Mutating an antibody Fv against a DUF357 domain-containing protein

The target is a DUF357 domain-containing protein, or possibly one domain of it: MIRRREENRSKPAKTMNPDGGLEGDLRAETLKWQKRAEDLFSSASGDEHFLENISAYLSDSNYFLEKGDLIRAFEAVVWAWAWMEIGLEIKCLKKKG

The starting Fv, numbered sequentially along each chain, is: VH: QVQLLQSGAELVRPGASVTLSCKASGYTSLFSPIHWVKQTPVRGLDWIGAFLPFNGKTASNQKVKGRAILTADKSSSTAYMELRSLTSEDSAVYYCTRRFKKLSMEVWGTGTTVTVSS VL: DVLMTQTPLSLPVSLGGQASISCRSSQSLLHSDGNTYLEWYLQKPGQSPKLLIYKLSNRASGVPDRFSGSGSGTDFTLKISRVETEDLGVYYCFQGLHSPRTFGGGTKLEIK

This is the structural model for those sequences.
Amino acid sequence: MIRRREENRSKPAKTMNPDGGLEGDLRAETLKWQKRAEDLFSSASGDEHFLENISAYLSDSNYFLEKGDLIRAFEAVVWAWAWMEIGLEIKCLKKKG
Amino acid sequence: QVQLLQSGAELVRPGASVTLSCKASGYTSLFSPIHWVKQTPVRGLDWIGAFLPFNGKTASNQKVKGRAILTADKSSSTAYMELRSLTSEDSAVYYCTRRFKKLSMEVWGTGTTVTVSS
Amino acid sequence: DVLMTQTPLSLPVSLGGQASISCRSSQSLLHSDGNTYLEWYLQKPGQSPKLLIYKLSNRASGVPDRFSGSGSGTDFTLKISRVETEDLGVYYCFQGLHSPRTFGGGTKLEIK
Repeated sequence: MIRRREENRSKPAKTMNPDGGLEGDLRAETLKWQKRAEDLFSSASGDEHFLENISAYLSDSNYFLEKGDLIRAFEAVVWAWAWMEIGLEIKCLKKKG
Repeated sequence: QVQLLQSGAELVRPGASVTLSCKASGYTSLFSPIHWVKQTPVRGLDWIGAFLPFNGKTASNQKVKGRAILTADKSSSTAYMELRSLTSEDSAVYYCTRRFKKLSMEVWGTGTTVTVSS
Repeated sequence: DVLMTQTPLSLPVSLGGQASISCRSSQSLLHSDGNTYLEWYLQKPGQSPKLLIYKLSNRASGVPDRFSGSGSGTDFTLKISRVETEDLGVYYCFQGLHSPRTFGGGTKLEIK
């Protein structure tokens, strides 16, 4: 008998959080990554264009979270993180220690 | 609906200062970069500067260097521009603006008219 | 300061016609991140400016596809096909790479 791997259970819309489901998981991940991104950003310096851009994505993430749009809130913080990672790799940004 | 609500028109004398406000409406977080733009009929649009509320950094046009002070109050979601030592050259409409990167849109305030006259 | 030179200053067009506005920058607007930081704005009478195009050729939210931006690192064009009455106003190019950020002098689009 073949299990449905997509939901890891027999139900079609399975979740990883029984109380909040995918919505609860997404909210938790968004908050976690917002904190991580803000902490890393506070220790970053370098190209003002990169700093402005990252600040804008962090602001977008907070805006979407406030509106309850968890998908866009998470997407925006991932973009902020990606710009930080790229900035560090190409040396447009550096950590302060 | 997201808006930037700007303070009302100002009539001021040369040498005075004015503080213009720009309040975010439709959301409460003010992490975004805020830009200020001056408009006159003769010169069109002139960028004044930007303030990044997250880290408090500013950049400003050399033409207003030392006279334009950009700040924000996170608790009231309001950005401010103080313009000091006013002259007739400062008579203009002043806009604030912010961009939503993930929405591919930019919001502008309706502008504040500053008139500097003797 | 990076000088942004727009031509023409005034551009009369027929309804349904095509408009082409040129902008030239005194320095390259190509960033090491691979993006070109050239933007276009429209200001309709009595309104605040509105973003039309960012990063050379990307349309802002809600902007019809009859607006298109193109160009190189210093030489840029905004093209408007099938011009409508709501397209009237002053068009500005803008560079967002170099400090201070600077606007072009504007091009007034008029229906004729």

All structures and mutation effects described here come from computer predictions, not from measurements.

Candidate 1. VH Pro33Thr, in CDR-H1, ranks better than the starting design. Proline packs against target Glu52, Ser55 and Ala56, whereas threonine only grazes the first two. Nearby, VH Tyr27 and Ser29 gain hydrogen bonds to the target while VH Thr28 loses its own, so removing the rigid proline may let the loop resettle. This candidate becomes the parent sequence.

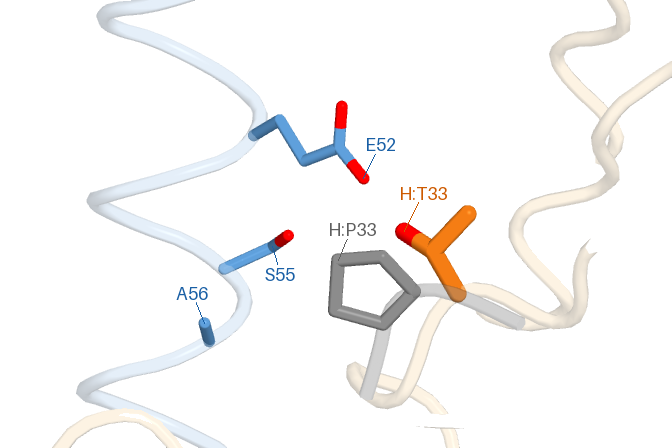
VH Pro33Thr beside target Glu52, Ser55 and Ala56, with the old side chain gray, the new one orange and target residues blue. Throughout, dashed lines are the polar contacts of just the one model drawn; the discussion ignores those that don't recur across predictions.

Candidate 2. With VH Tyr27Met, also in CDR-H1, predicted affinity falls. Tyrosine lies against target Asn62 and Tyr63 and hydrogen-bonds to the backbone of target Ser59 and Tyr63. Methionine keeps only the Tyr63 packing, probably because it has neither a flat ring nor a hydroxyl.

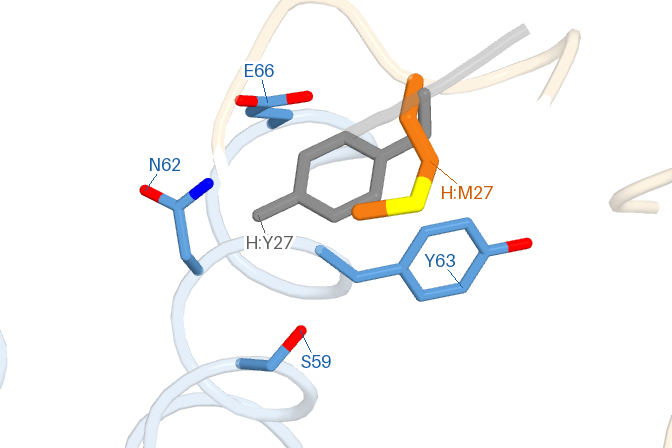
VH Tyr27Met with target Ser59, Asn62, Tyr63 and Glu66.

Candidate 3. VL Asp33Asn, in CDR-L1, ranks level with the parent sequence and is not kept. The two similarly shaped side chains both rest on target Phe50, although VL His31 loses its contact with that ring. The negative charge seems to matter little in this setting.

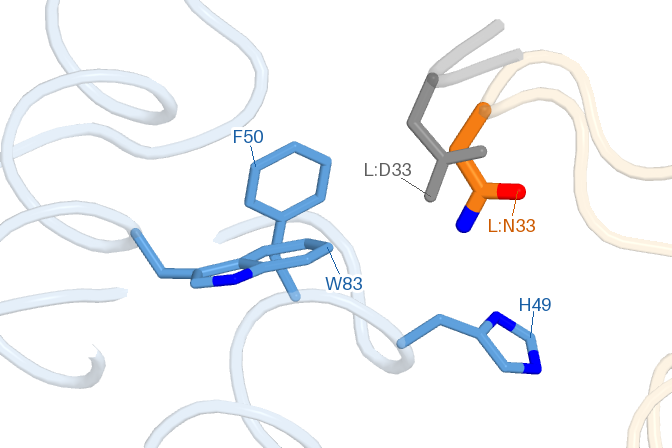
VL Asp33Asn near target His49, Phe50 and Trp83.

Candidate 4. VH Phe100Arg, in CDR-H3, is a far poorer predicted binder. Both side chains pack on target Tyr63, and although VH Leu103 loses touch with that residue, the contacts do not explain so large a drop. A charged, flexible arginine may be costly where two aromatic rings previously met.

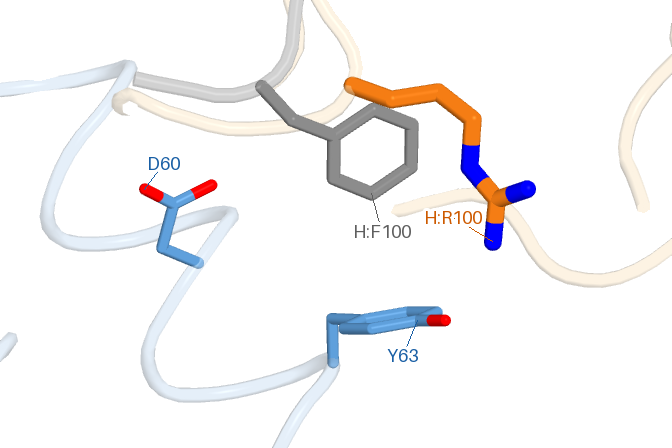
VH Phe100Arg beside target Asp60 and Tyr63.

Candidate 5. VH Leu103Val, in CDR-H3, scores below the parent sequence. Leucine reaches target Tyr63 and Phe64, while valine reaches only Phe64. The shorter side chain may cover this aromatic patch less well.

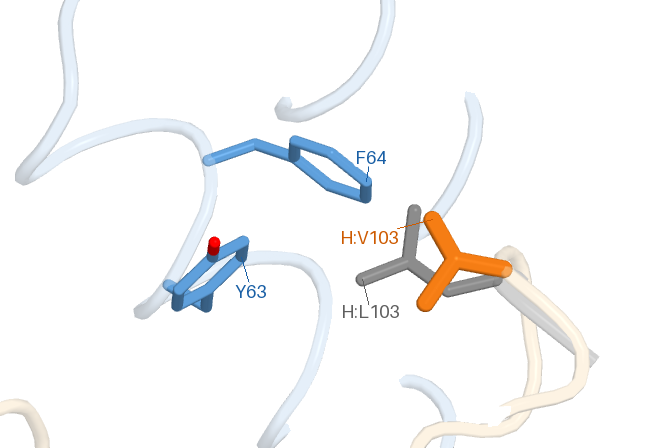
VH Leu103Val with target Tyr63 and Phe64.

Candidate 6. VH Tyr27Ile ranks worse. Like methionine, isoleucine stays on target Tyr63 but gives up the Asn62 packing and both hydrogen bonds to the target backbone. Hydrophobic bulk alone appears unable to replace this tyrosine.

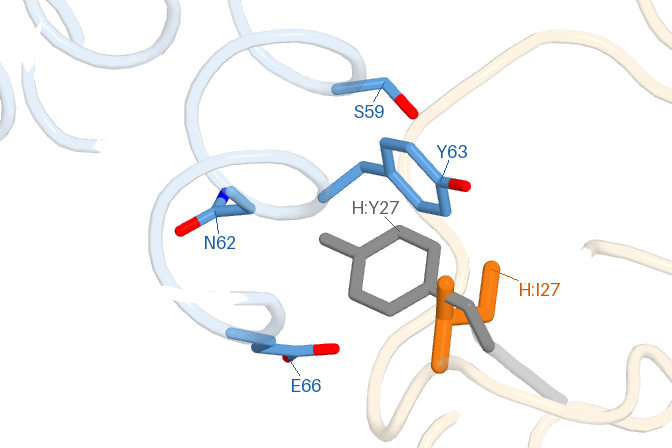
VH Tyr27Ile near target Ser59, Asn62, Tyr63 and Glu66.

Candidate 7. Predicted affinity falls with VH Phe54His, in CDR-H2. Phenylalanine covers target Phe41 and Ser42, but histidine touches only Phe41. CDR-H1 contacts also shift, with VH Phe31 leaving target Phe41 and VH Thr28 engaging target Glu66. The smaller, more polar ring is plausibly a poorer partner for this hydrophobic spot.

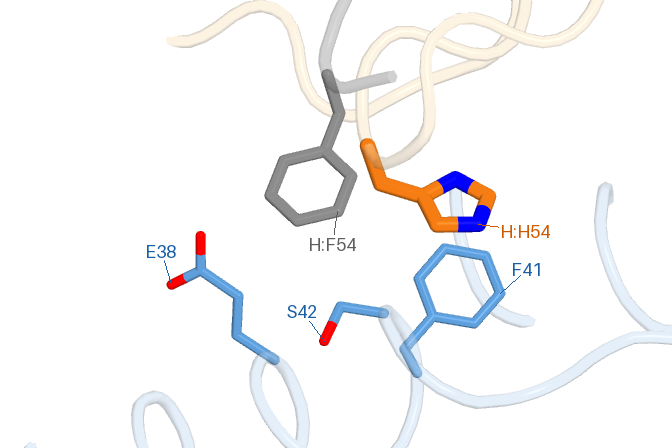
VH Phe54His with target Glu38, Phe41 and Ser42.

Candidate 8. VH Ser32Thr, in CDR-H1, scores above the parent sequence. Serine only brushes target Ser59, whereas threonine hydrogen-bonds to it, perhaps because the added methyl group helps orient the residue. VH Leu103 loses its contact with target Tyr63, so that contact alone is unlikely to explain candidates 4 and 5. The parent sequence now carries VH Ser32Thr/Pro33Thr.

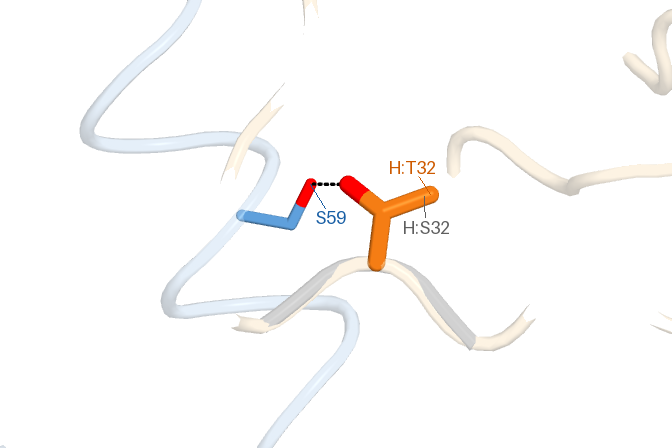
VH Ser32Thr beside target Ser59.

Candidate 9. VH Phe31Leu, in CDR-H1, leaves predicted affinity essentially unchanged. Phenylalanine spans target Glu38, Phe41, Ser55, Leu58 and Ser59, and leucine retains only Ser59. VH Tyr27 and Thr32 also lose contacts, but new hydrogen bonds from VH Gly26 to target Lys67 and from VH Thr28 to target Glu66 may compensate. The parent sequence keeps phenylalanine.

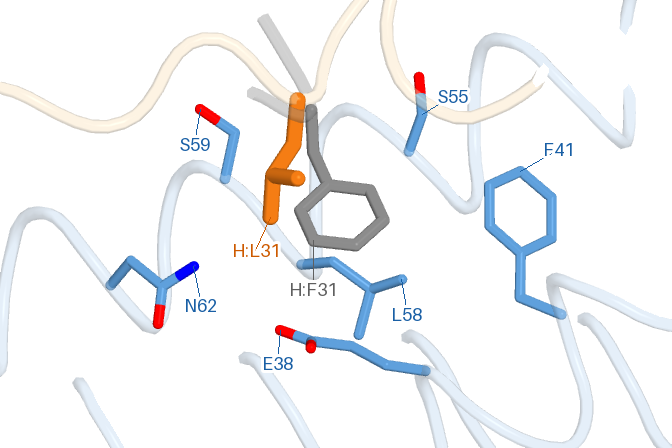
VH Phe31Leu among target Glu38, Phe41, Ser55, Leu58, Ser59 and Asn62.

Candidate 10. VH Phe54Met ranks about the same as the parent sequence and is not adopted. Methionine holds on to target Phe41 and trades Ser42 for Ser55 and Leu58, while CDR-H1 again exchanges some contacts for others. Taken with the histidine result, this suggests the position needs nonpolar bulk more than a ring.

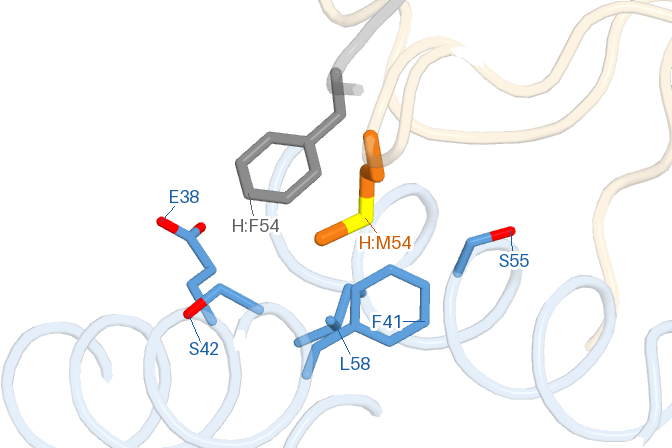
VH Phe54Met with target Glu38, Phe41, Ser42, Ser55 and Leu58.

Candidate 11. VH Arg99Glu, in CDR-H3, scores far below the parent sequence. Arginine makes only marginal contact with target Asp60, and the glutamate variant cannot be placed on the target with confidence, so there are no new contacts to compare. Reversing the charge may cause repulsion from this acidic surface or disturb the loop itself.

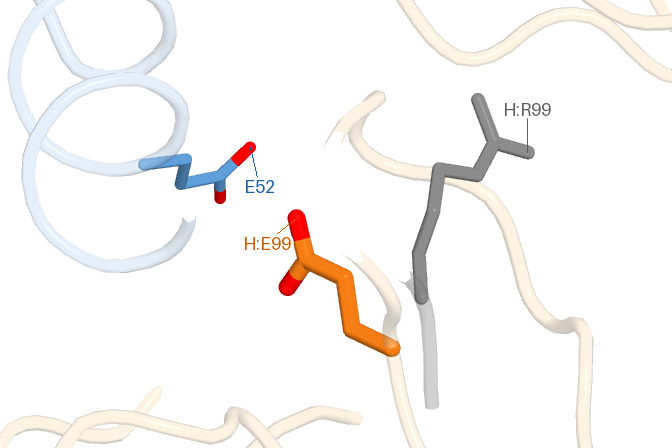
VH Arg99Glu shown with target Glu52.

Candidate 12. With VH Lys102Gly, in CDR-H3, predicted affinity falls steeply. Lysine packs among target Tyr57, Asp60, Phe64, Glu75 and Ala76 and forms a salt bridge with Glu75. Glycine keeps only the backbone hydrogen bond to target Asp60, and VH Phe100 and Lys101 lose contacts too. Removing the side chain probably empties a pocket and loosens the loop.

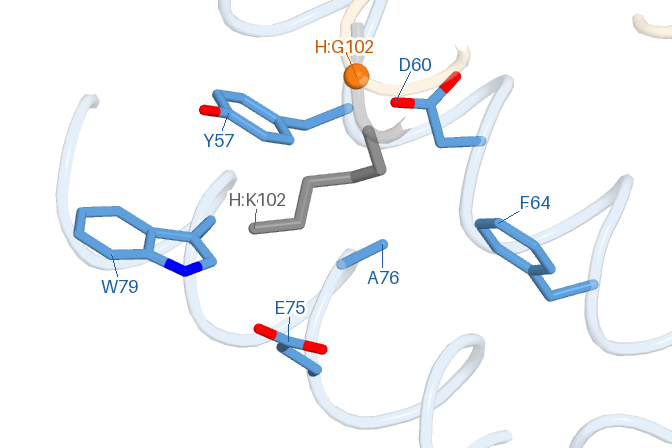
VH Lys102Gly among target Tyr57, Asp60, Phe64, Glu75, Ala76 and Trp79.

Candidate 13. VH Tyr27Met, now alongside VH Thr32, again ranks worse. Here tyrosine packs on target Asn62, Tyr63 and Glu66 and hydrogen-bonds to the backbone of the first two, while methionine touches only Tyr63. VH Ser29 and Phe31 also lose packing. New polar contacts from VH Thr28 and Arg98 apparently do not make up the difference.

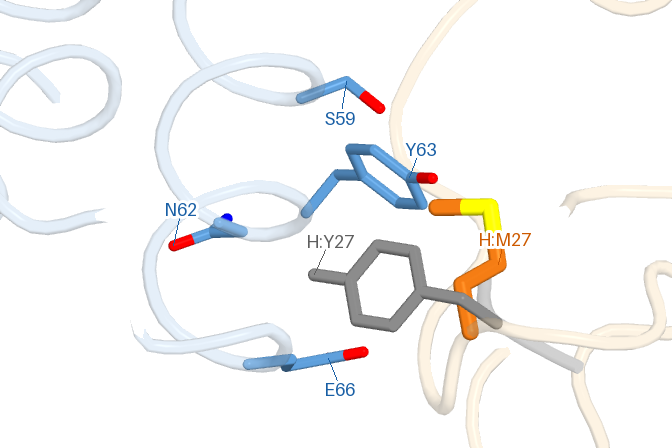
VH Tyr27Met beside target Ser59, Asn62, Tyr63 and Glu66.

Candidate 14. VH Lys102Leu is a better predicted binder and becomes the parent sequence. Leucine gives up the salt bridge to target Glu75 and the packing on Asp60, but keeps the backbone hydrogen bond and packs against target Tyr57, Phe64, Arg72, Glu75 and Ala76. Read together with glycine, this suggests that filling the pocket matters more than pairing charges. Leucine may also avoid the cost of stripping water from a charged group.

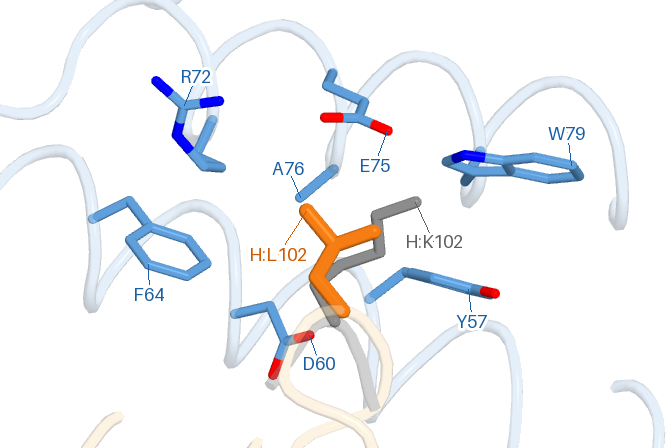
VH Lys102Leu among target Tyr57, Asp60, Phe64, Arg72, Glu75, Ala76 and Trp79.

Candidate 15. VL Asp33Asn, tried on the updated parent sequence, scores below it. Unlike in candidate 3, asparagine makes no stable contact with the target, so the aspartate's packing on target Phe50 is lost along with that of VL His31. This may account for the drop, though the contacts do not show why the same mutation behaves differently here.

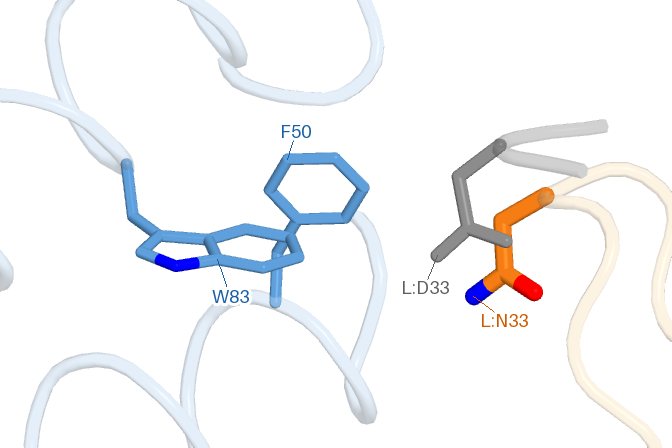
VL Asp33Asn near target Phe50 and Trp83.

The best design overall is candidate 14, which carries VH Ser32Thr/Pro33Thr/Lys102Leu, ranks far better than the start and has a confidently predicted interface: VH: QVQLLQSGAELVRPGASVTLSCKASGYTSLFTTIHWVKQTPVRGLDWIGAFLPFNGKTASNQKVKGRAILTADKSSSTAYMELRSLTSEDSAVYYCTRRFKLLSMEVWGTGTTVTVSS VL: DVLMTQTPLSLPVSLGGQASISCRSSQSLLHSDGNTYLEWYLQKPGQSPKLLIYKLSNRASGVPDRFSGSGSGTDFTLKISRVETEDLGVYYCFQGLHSPRTFGGGTKLEIK

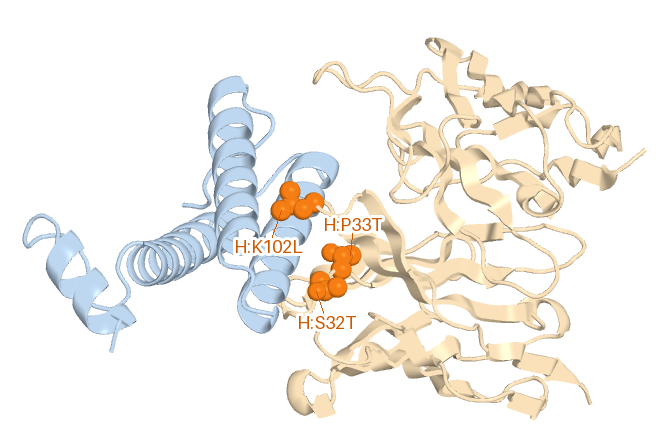
The final complex, with the target pale blue, the binder pale orange and side chains that differ from the start as orange spheres.

Against this largely helical site, the predictions favor nonpolar packing supported by well-placed hydrogen bonds. CDR-H3 does best with leucine at VH 102, in the pocket around target Tyr57, Phe64 and Ala76, with phenylalanine at VH 100 on target Tyr63, and with leucine at VH 103 on target Phe64. CDR-H1 favors tyrosine at VH 27 and threonines at VH 32 and 33, which hydrogen-bond to target Ser59 and Ser55 in the final model. Near target Phe41, VH 54 accepts phenylalanine or methionine, and VH 31 accepts phenylalanine or leucine.

Other modelled contacts were never tested by mutation. VH His35 and VL Arg101 pair with target Glu52, VH Arg98 with target Ser59, VH Lys101 with target Asn53 and Asp60, and VL His31 with target Asp47.

The predictions argue most strongly against glycine at VH 102, arginine at VH 100 and glutamate in place of VH Arg99. They also disfavor methionine or isoleucine at VH 27, histidine at VH 54, valine at VH 103 and, depending on the surrounding sequence, asparagine in place of VL Asp33.